Side-chain swaps in a nanobody against a KTSC domain-containing protein

The target, from a KTSC domain-containing protein: MQTLEINSRNISHVLYQHLLLTVVLRTGERFIYKLIEASTFKDFIDSADRDKFYRSHIEANKKFKRIQLFV

The starting nanobody, numbered sequentially rather than by an antibody scheme: QVQLVESGGGMVQPGGSLRLSCAASGFLLNNALESWVRRAPGKGPEWVSDILVESGETWYADSVKGRFTISRDNAKNTLYLQMNSLKPEDTALYYCARGDFSPYDFDTHWGQGTQVTVSS

The two are predicted to dock like this:
């Protein structure tokens, strides 16, 4: 399991393993995205604006199935 | 079959402290995320804190940072939340939750909750 504190405006931290990306938002919402390749995860954590990358490349991308965790 | 049982809730005055426990039993994998989640009256679920079972890494919601501490007794498979400097807005039903990660998938389990009431 790879972990990263983001501590951006909208994101607290992320977890990544085996094409699963868990995004924990500061709102308390937590989402799992399936089929996230390691290259996409690397681009996300290396981006200059992680909130913008998350919104435009992950959240908006319908090929990644989003599941809300613990609801 | 994983079972989670919370305890330690109660009534406390503002500024007081409580320690919540969550005993986990059943088939428990090390690749897991354990969480405290609370539901205040008239609100949806609010994330409070996370801990990774294997690494012990922890995270906190901004509203509780510096006041709450998540911890785990690995020998007892028991999750804790130490709550200090409690405020009326901390009044909620507190749940422990556990996400078990397998390759390419995950599974989730919830406790039944324990009530915390902060009132003068």
């Amino acid at each position: 399991m790879q972990t990263l504190e983001i501590n951006s405006r909208n994101i607290s931290h992320v977890l990544y393993q085996h094409l699963l990306l868990t995004v924990v938002l500061r709102t308390g919402e937590r989402f799992i995205y399936k089929l996230i390749e390691a290259s996409t995860f690397k681009d996300f954590i290396d981006s200059a604006d992680r909130d913008k990358f998350y919104r435009s490349h992950i959240e908006a991308n319908k090929k990644f199935k989003r599941i809300q965790l613990f609801v | 079959q994983v079972q989670l049982v919370e305890s330690g809730g109660g009534m406390v005055q503002p500024g007081g402290s409580l320690r919540l426990s969550c005993a986990a039993s059943g088939f428990l994998l090390n690749n897991a995320l354990e969480s405290w989640v609370r539901r205040a009256p008239g609100k949806g679920p609010e994330w409070v804190s996370d801990i990774l079972v294997e690494s012990g890494e922890t995270w906190y919601a901004d509203s509780v940072k510096g006041r709450f501490t998540i911890s785990r007794d690995n020998a007892k498979n028991t999750l804790y939340l130490q709550m200090n400097s409690l405020k009326p807005e901390d009044t909620a039903l507190y749940y422990c939750a556990r996400g078990d990660f397998s390759p390419y998938d995950f599974d989730t389990h919830w406790g039944q909750g324990t009530q915390v009431t902060v009132s003068s």

Every structure and outcome here is a computed prediction, and none comes from measurement.

Candidate 1. Problem: With the starting nanobody as the reference, what does Thr108→Ile in CDR3 do? Solution: The modelled interaction gets weaker. Thr108 rests against the target's Phe70, whereas isoleucine leaves the nanobody without a reliable placement. Losing the polar hydroxyl may matter, but there are no trustworthy new contacts to confirm this.

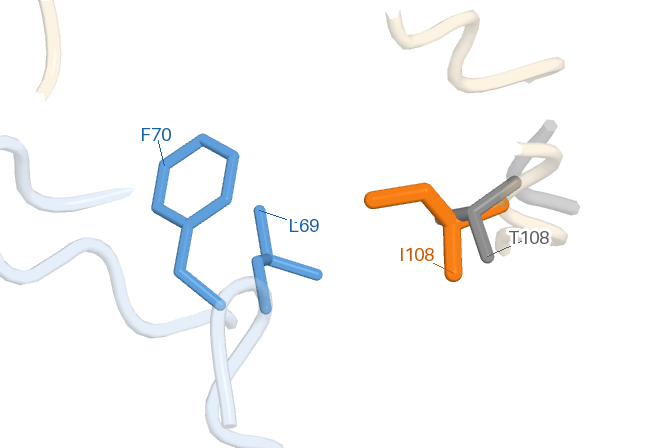
Thr108→Ile, with the old side chain in gray, the new one in orange and the target's Leu69 and Phe70 in blue. In every panel, a dashed line is a polar contact in that particular model; the text follows the consensus of the predictions, so the two can differ.

Candidate 2. Problem: How does a short acid fare at the same position, with Thr108→Asp? Solution: The predicted interaction holds about level, and the reference keeps threonine. Aspartate lies against the target's Phe70 as threonine does, so a negative charge seems tolerated here.

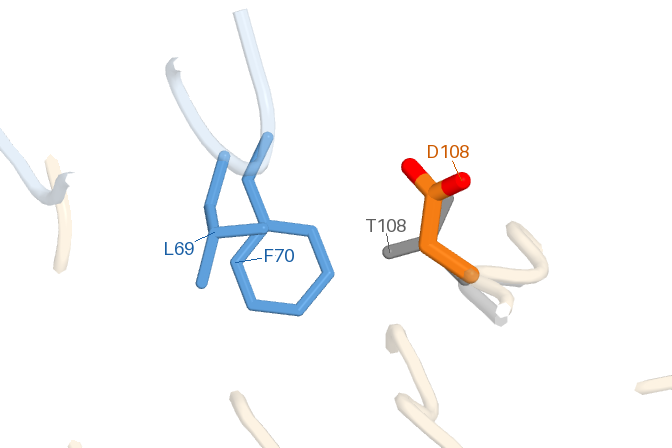
Thr108→Asp beside the target's Leu69 and Phe70.

Candidate 3. Problem: What follows from Arg98→Tyr in the nanobody's CDR3? Solution: The modelled interaction becomes far weaker. Arg98 only grazes the target's Phe70, and the tyrosine variant gives no dependable complex. So faint a contact does not explain the loss; arginine may instead support the shape of its own loop.

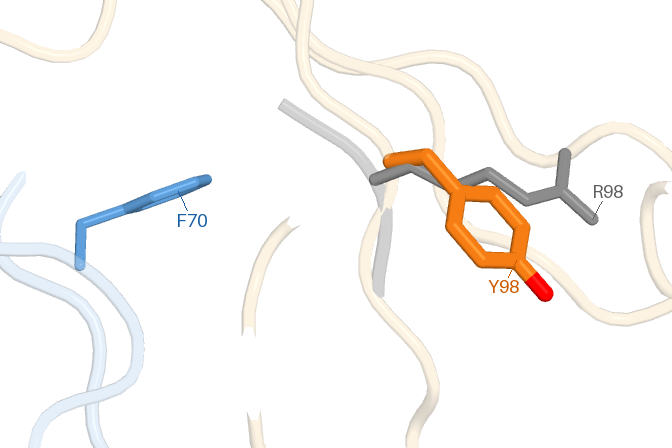
Arg98→Tyr with the target's Phe70.

Candidate 4. Problem: What does a longer acid do in CDR3, with Thr108→Glu? Solution: It strengthens the modelled interaction, and this candidate becomes the reference. Glutamate preserves threonine's contact with the target's Phe70 and adds a hydrogen bond to that residue's backbone. Being one methylene longer than aspartate probably brings its carboxylate within reach.

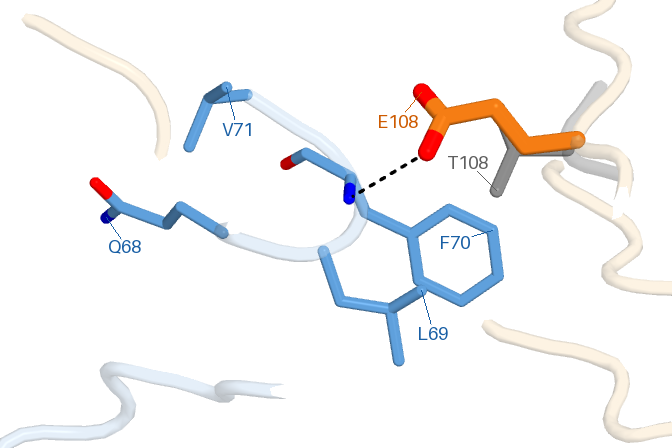
Thr108→Glu alongside the target's Gln68, Leu69, Phe70 and Val71.

Candidate 5. Problem: How does CDR2 respond to Leu52→Asp? Solution: Predicted binding weakens sharply. Leu52 makes a nonpolar contact with Leu15 on a target strand, while the aspartate variant cannot be placed with confidence. A charged group is costly to pull out of water, and a leucine neighbour likely offers little in return.

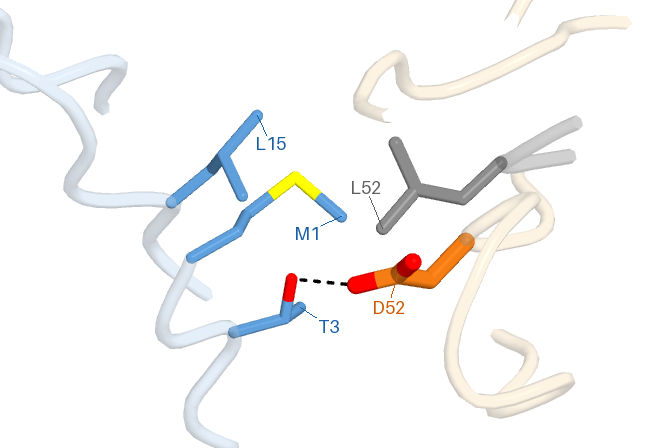
Leu52→Asp with the target's Met1, Thr3 and Leu15.

Candidate 6. Problem: What happens when Glu108→Phe puts an aromatic ring in CDR3? Solution: A weaker modelled interaction results, so glutamate stays. Glu108 both touches the target's Phe70 and hydrogen-bonds to its backbone. A phenylalanine side chain cannot form that bond, which may be why no convincing bound arrangement emerges.

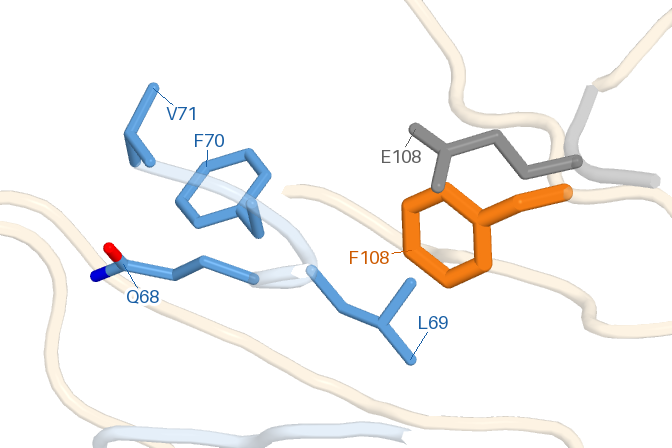
Glu108→Phe near the target's Gln68, Leu69, Phe70 and Val71.

Candidate 7. Problem: What is the effect of Trp59→Leu in CDR2? Solution: The interaction is much weaker in the model. Trp59 spreads over the target's strand residues Thr3, His13 and Leu15 and hydrogen-bonds to Glu5; with leucine, the docking is uncertain. Leucine lacks both the broad ring and its NH donor, suggesting that hydrophobicity alone is insufficient.

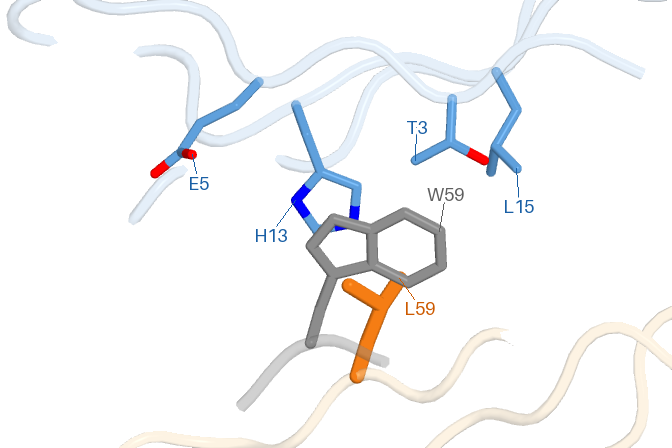
Trp59→Leu with the target's Thr3, Glu5, His13 and Leu15.

Candidate 8. Problem: What comes of adding a side chain to CDR3 with Gly99→Val? Solution: The modelled interaction gets stronger, and Val99 joins Glu108 in the reference. Glycine scarcely reaches the target's Phe70, but valine settles against Leu69, plausibly filling a nonpolar gap. Elsewhere, the nanobody's Trp47 gains a backbone-to-backbone hydrogen bond with the target's Gly28, while Trp59 and Phe101 gain packing against the target's Glu5 and Ile32, respectively.

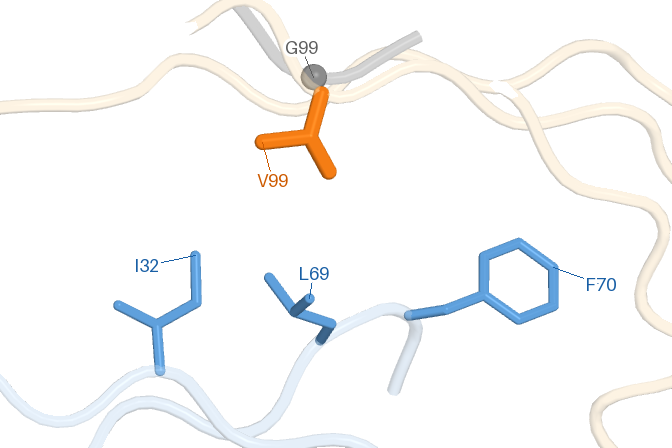
Gly99→Val with the target's Ile32, Leu69 and Phe70.

Candidate 9. Problem: What does an extra methyl group do in CDR1, with Ser35→Thr? Solution: Predicted strength is essentially unchanged, and serine stays. Both residues hydrogen-bond to the target's Arg30, and threonine also presses against Arg30 and Phe70. The nanobody's Trp59 meanwhile loses its packing with the target's Glu5, which may cancel the benefit.

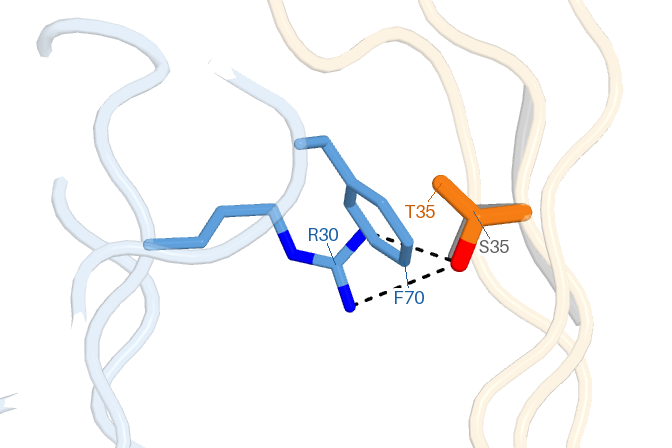
Ser35→Thr beside the target's Arg30 and Phe70.

Candidate 10. Problem: How does Leu29→Ser in CDR1 compare with the reference? Solution: The modelled interaction grows stronger, and the swap is carried forward. Neither residue holds a lasting contact with the target. Elsewhere, the nanobody's Phe101 parts from the target's Ile32, and its Ser102 loses a backbone hydrogen bond to the target's Gln17. The contacts do not explain the gain, which could arise within the nanobody itself.

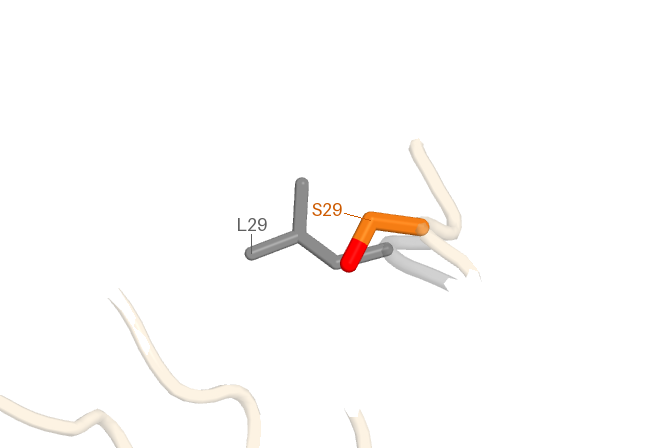
Leu29→Ser, with no target residue near enough to draw.

Candidate 11. Problem: What does a small amide do in CDR2, with Trp59→Asn? Solution: It weakens the modelled interaction. In this reference, tryptophan covers the target's Thr3, Glu5 and His13, whereas asparagine reaches only His13. The nanobody's Asp50 also loses its salt bridge to the target's Arg30, and its Lys65 comes near the target's similarly charged Arg26. As with leucine, the smaller side chain seems unable to span these strands.

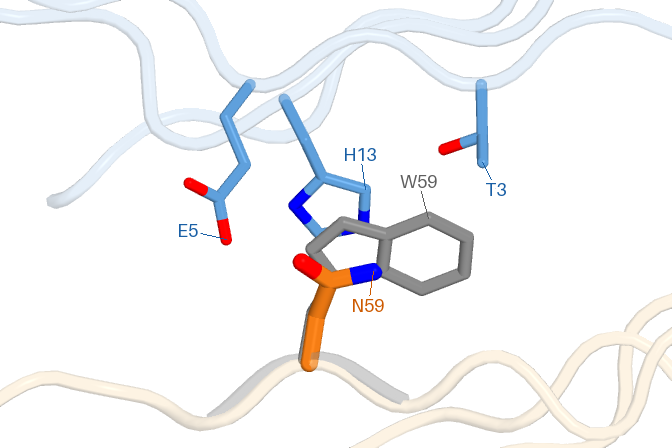
Trp59→Asn with the target's Thr3, Glu5 and His13.

Candidate 12. Problem: What happens with Phe101→Arg in CDR3? Solution: The computed interaction is far weaker. Phenylalanine lies against the target's Met1 and Gln17. Arginine touches Met1 and Leu20 and hydrogen-bonds to Thr22 and the backbones of Gln17 and Leu20, while the nanobody's Pro103 meets the target's His18. However, framework residues Pro45 and Tyr95 lose the target's Phe70, and Trp47 loses its backbone bond to the target's Gly28. The new local bonds appear to come at the expense of the wider fit.

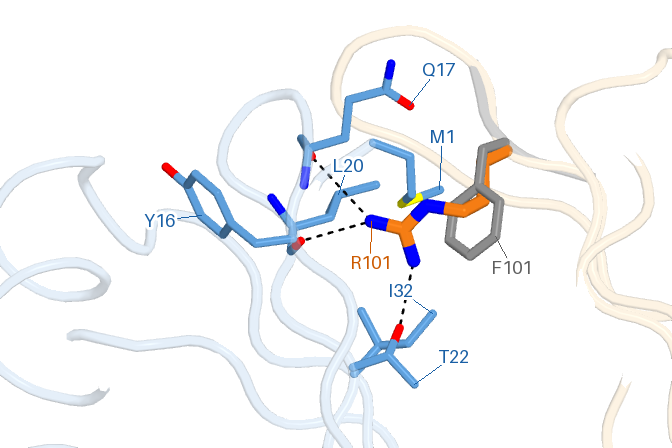
Phe101→Arg among the target's Met1, Tyr16, Gln17, Leu20, Thr22 and Ile32.

Candidate 13. Problem: What does trimming a CDR2 side chain with Leu52→Ala do? Solution: Modelled binding gets weaker. Leucine now rests on the target's Met1, while alanine merely brushes Thr3. The nanobody's Glu57 also loses its packing against Thr3, although its Ser102 regains the backbone bond to the target's Gln17. Together with the aspartate result, this suggests a need for nonpolar bulk.

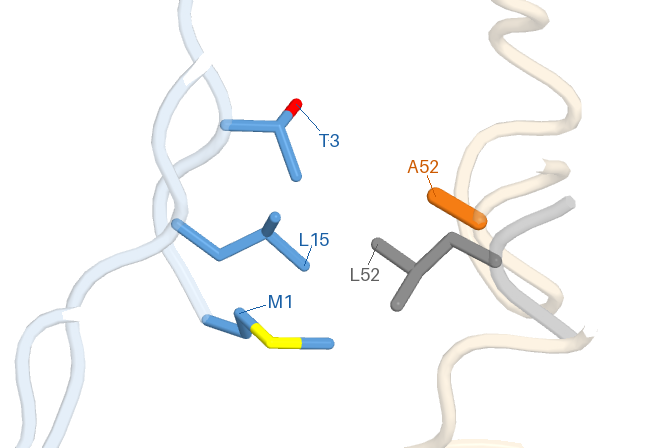
Leu52→Ala near the target's Met1, Thr3 and Leu15.

Candidate 14. Problem: How does CDR3 take Glu108→Leu? Solution: The model gives a much weaker interaction. Glutamate here leans on the target's Leu69 and bonds to the Phe70 backbone; leucine touches Phe70 without that bond. The nanobody's Ala97 gains contact with Phe70, but its Trp47, Tyr95 and Val99 lose packing against the target's Arg30, Phe70 and Leu69, respectively. The hydrogen bond may help seat this whole region.

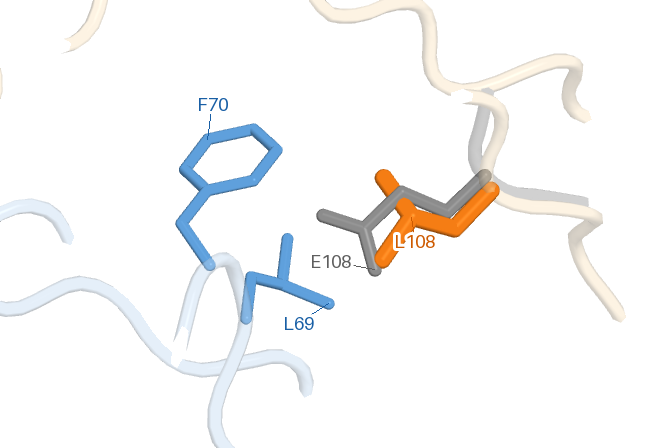
Glu108→Leu beside the target's Leu69 and Phe70.

Candidate 15. Problem: What does adding a charge to CDR1 with Asn30→Asp do? Solution: The modelled interaction stays about the same, and the reference is retained. Neither side chain engages the target consistently, so the charge probably has little to attract or repel across the interface.

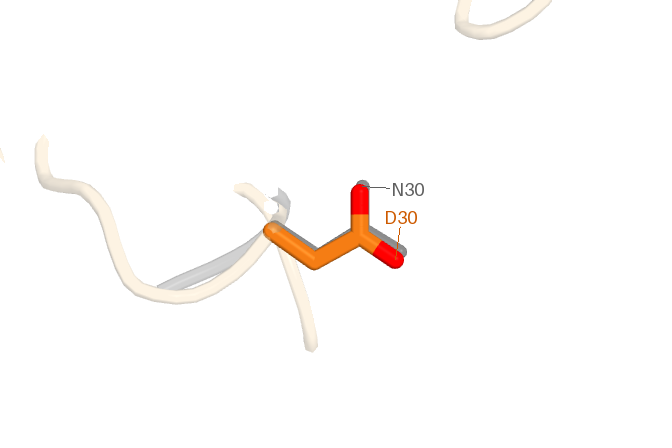
Asn30→Asp, with no target residue close enough to appear.

Candidate 16. Problem: What results from a short, branched side chain in CDR3, with Glu108→Val? Solution: The predicted interaction weakens greatly. Valine only skims the target's Leu69 and lacks glutamate's bond to the Phe70 backbone. The nanobody's Tyr95 and Val99 come away from Phe70 and Leu69, and its Trp47 loses the backbone bond to the target's Gly28. Valine seems to lack both the reach and the polarity this site favors.

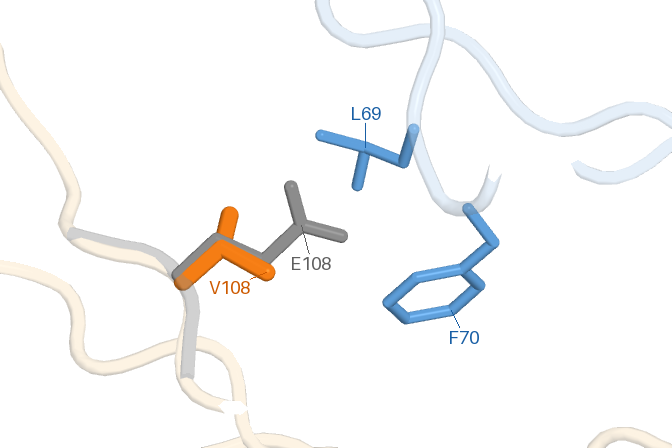
Glu108→Val with the target's Leu69 and Phe70.

The best design overall is candidate 10, which combines Leu29→Ser, Gly99→Val and Thr108→Glu. Its modelled interaction is far stronger than that of the starting nanobody, and its interface is predicted with confidence.

Its sequence: QVQLVESGGGMVQPGGSLRLSCAASGFLSNNALESWVRRAPGKGPEWVSDILVESGETWYADSVKGRFTISRDNAKNTLYLQMNSLKPEDTALYYCARVDFSPYDFDEHWGQGTQVTVSS

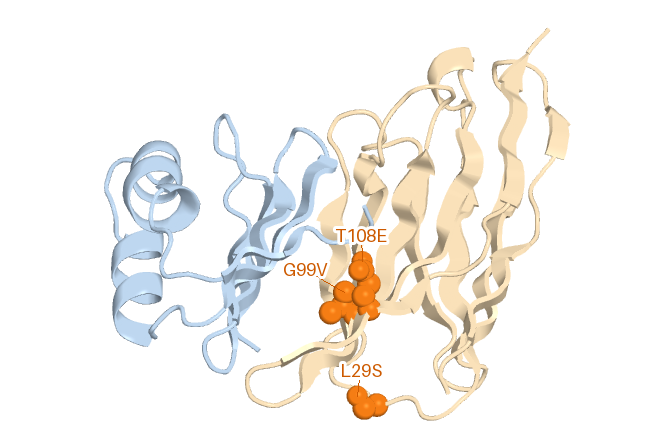
The whole final complex, with the target in pale blue, the nanobody in pale orange and the side chains that differ from the start as orange spheres.

Around the target's Leu69, Phe70 and Val71, the predictions favor nonpolar packing combined with hydrogen bonds to the backbone. On the nanobody, this means a compact hydrophobic residue such as valine at 99 and a long hydrogen-bond acceptor, glutamate, at 108. Framework residues Val37, Pro45, Tyr95 and Trp110 gather around the target's Phe70. Across the target's strands and Met1, the preferred side chains are a broad tryptophan at 59, leucine at 52 and phenylalanine at 101. Arginine at 98 and serine at 29 are also favored, for reasons the contacts leave open.

The final model also has the nanobody's Trp47 lying across the strands, and salt bridges from its Asp50, Asp62 and Asp105 to the target's Arg30, Arg26 and Lys34, respectively, though no swap tests these. The predictions argue against hydrophobic replacements at 108, smaller side chains at 52 or 59, tyrosine at 98, and arginine at 101, where new hydrogen bonds come with lost framework contacts.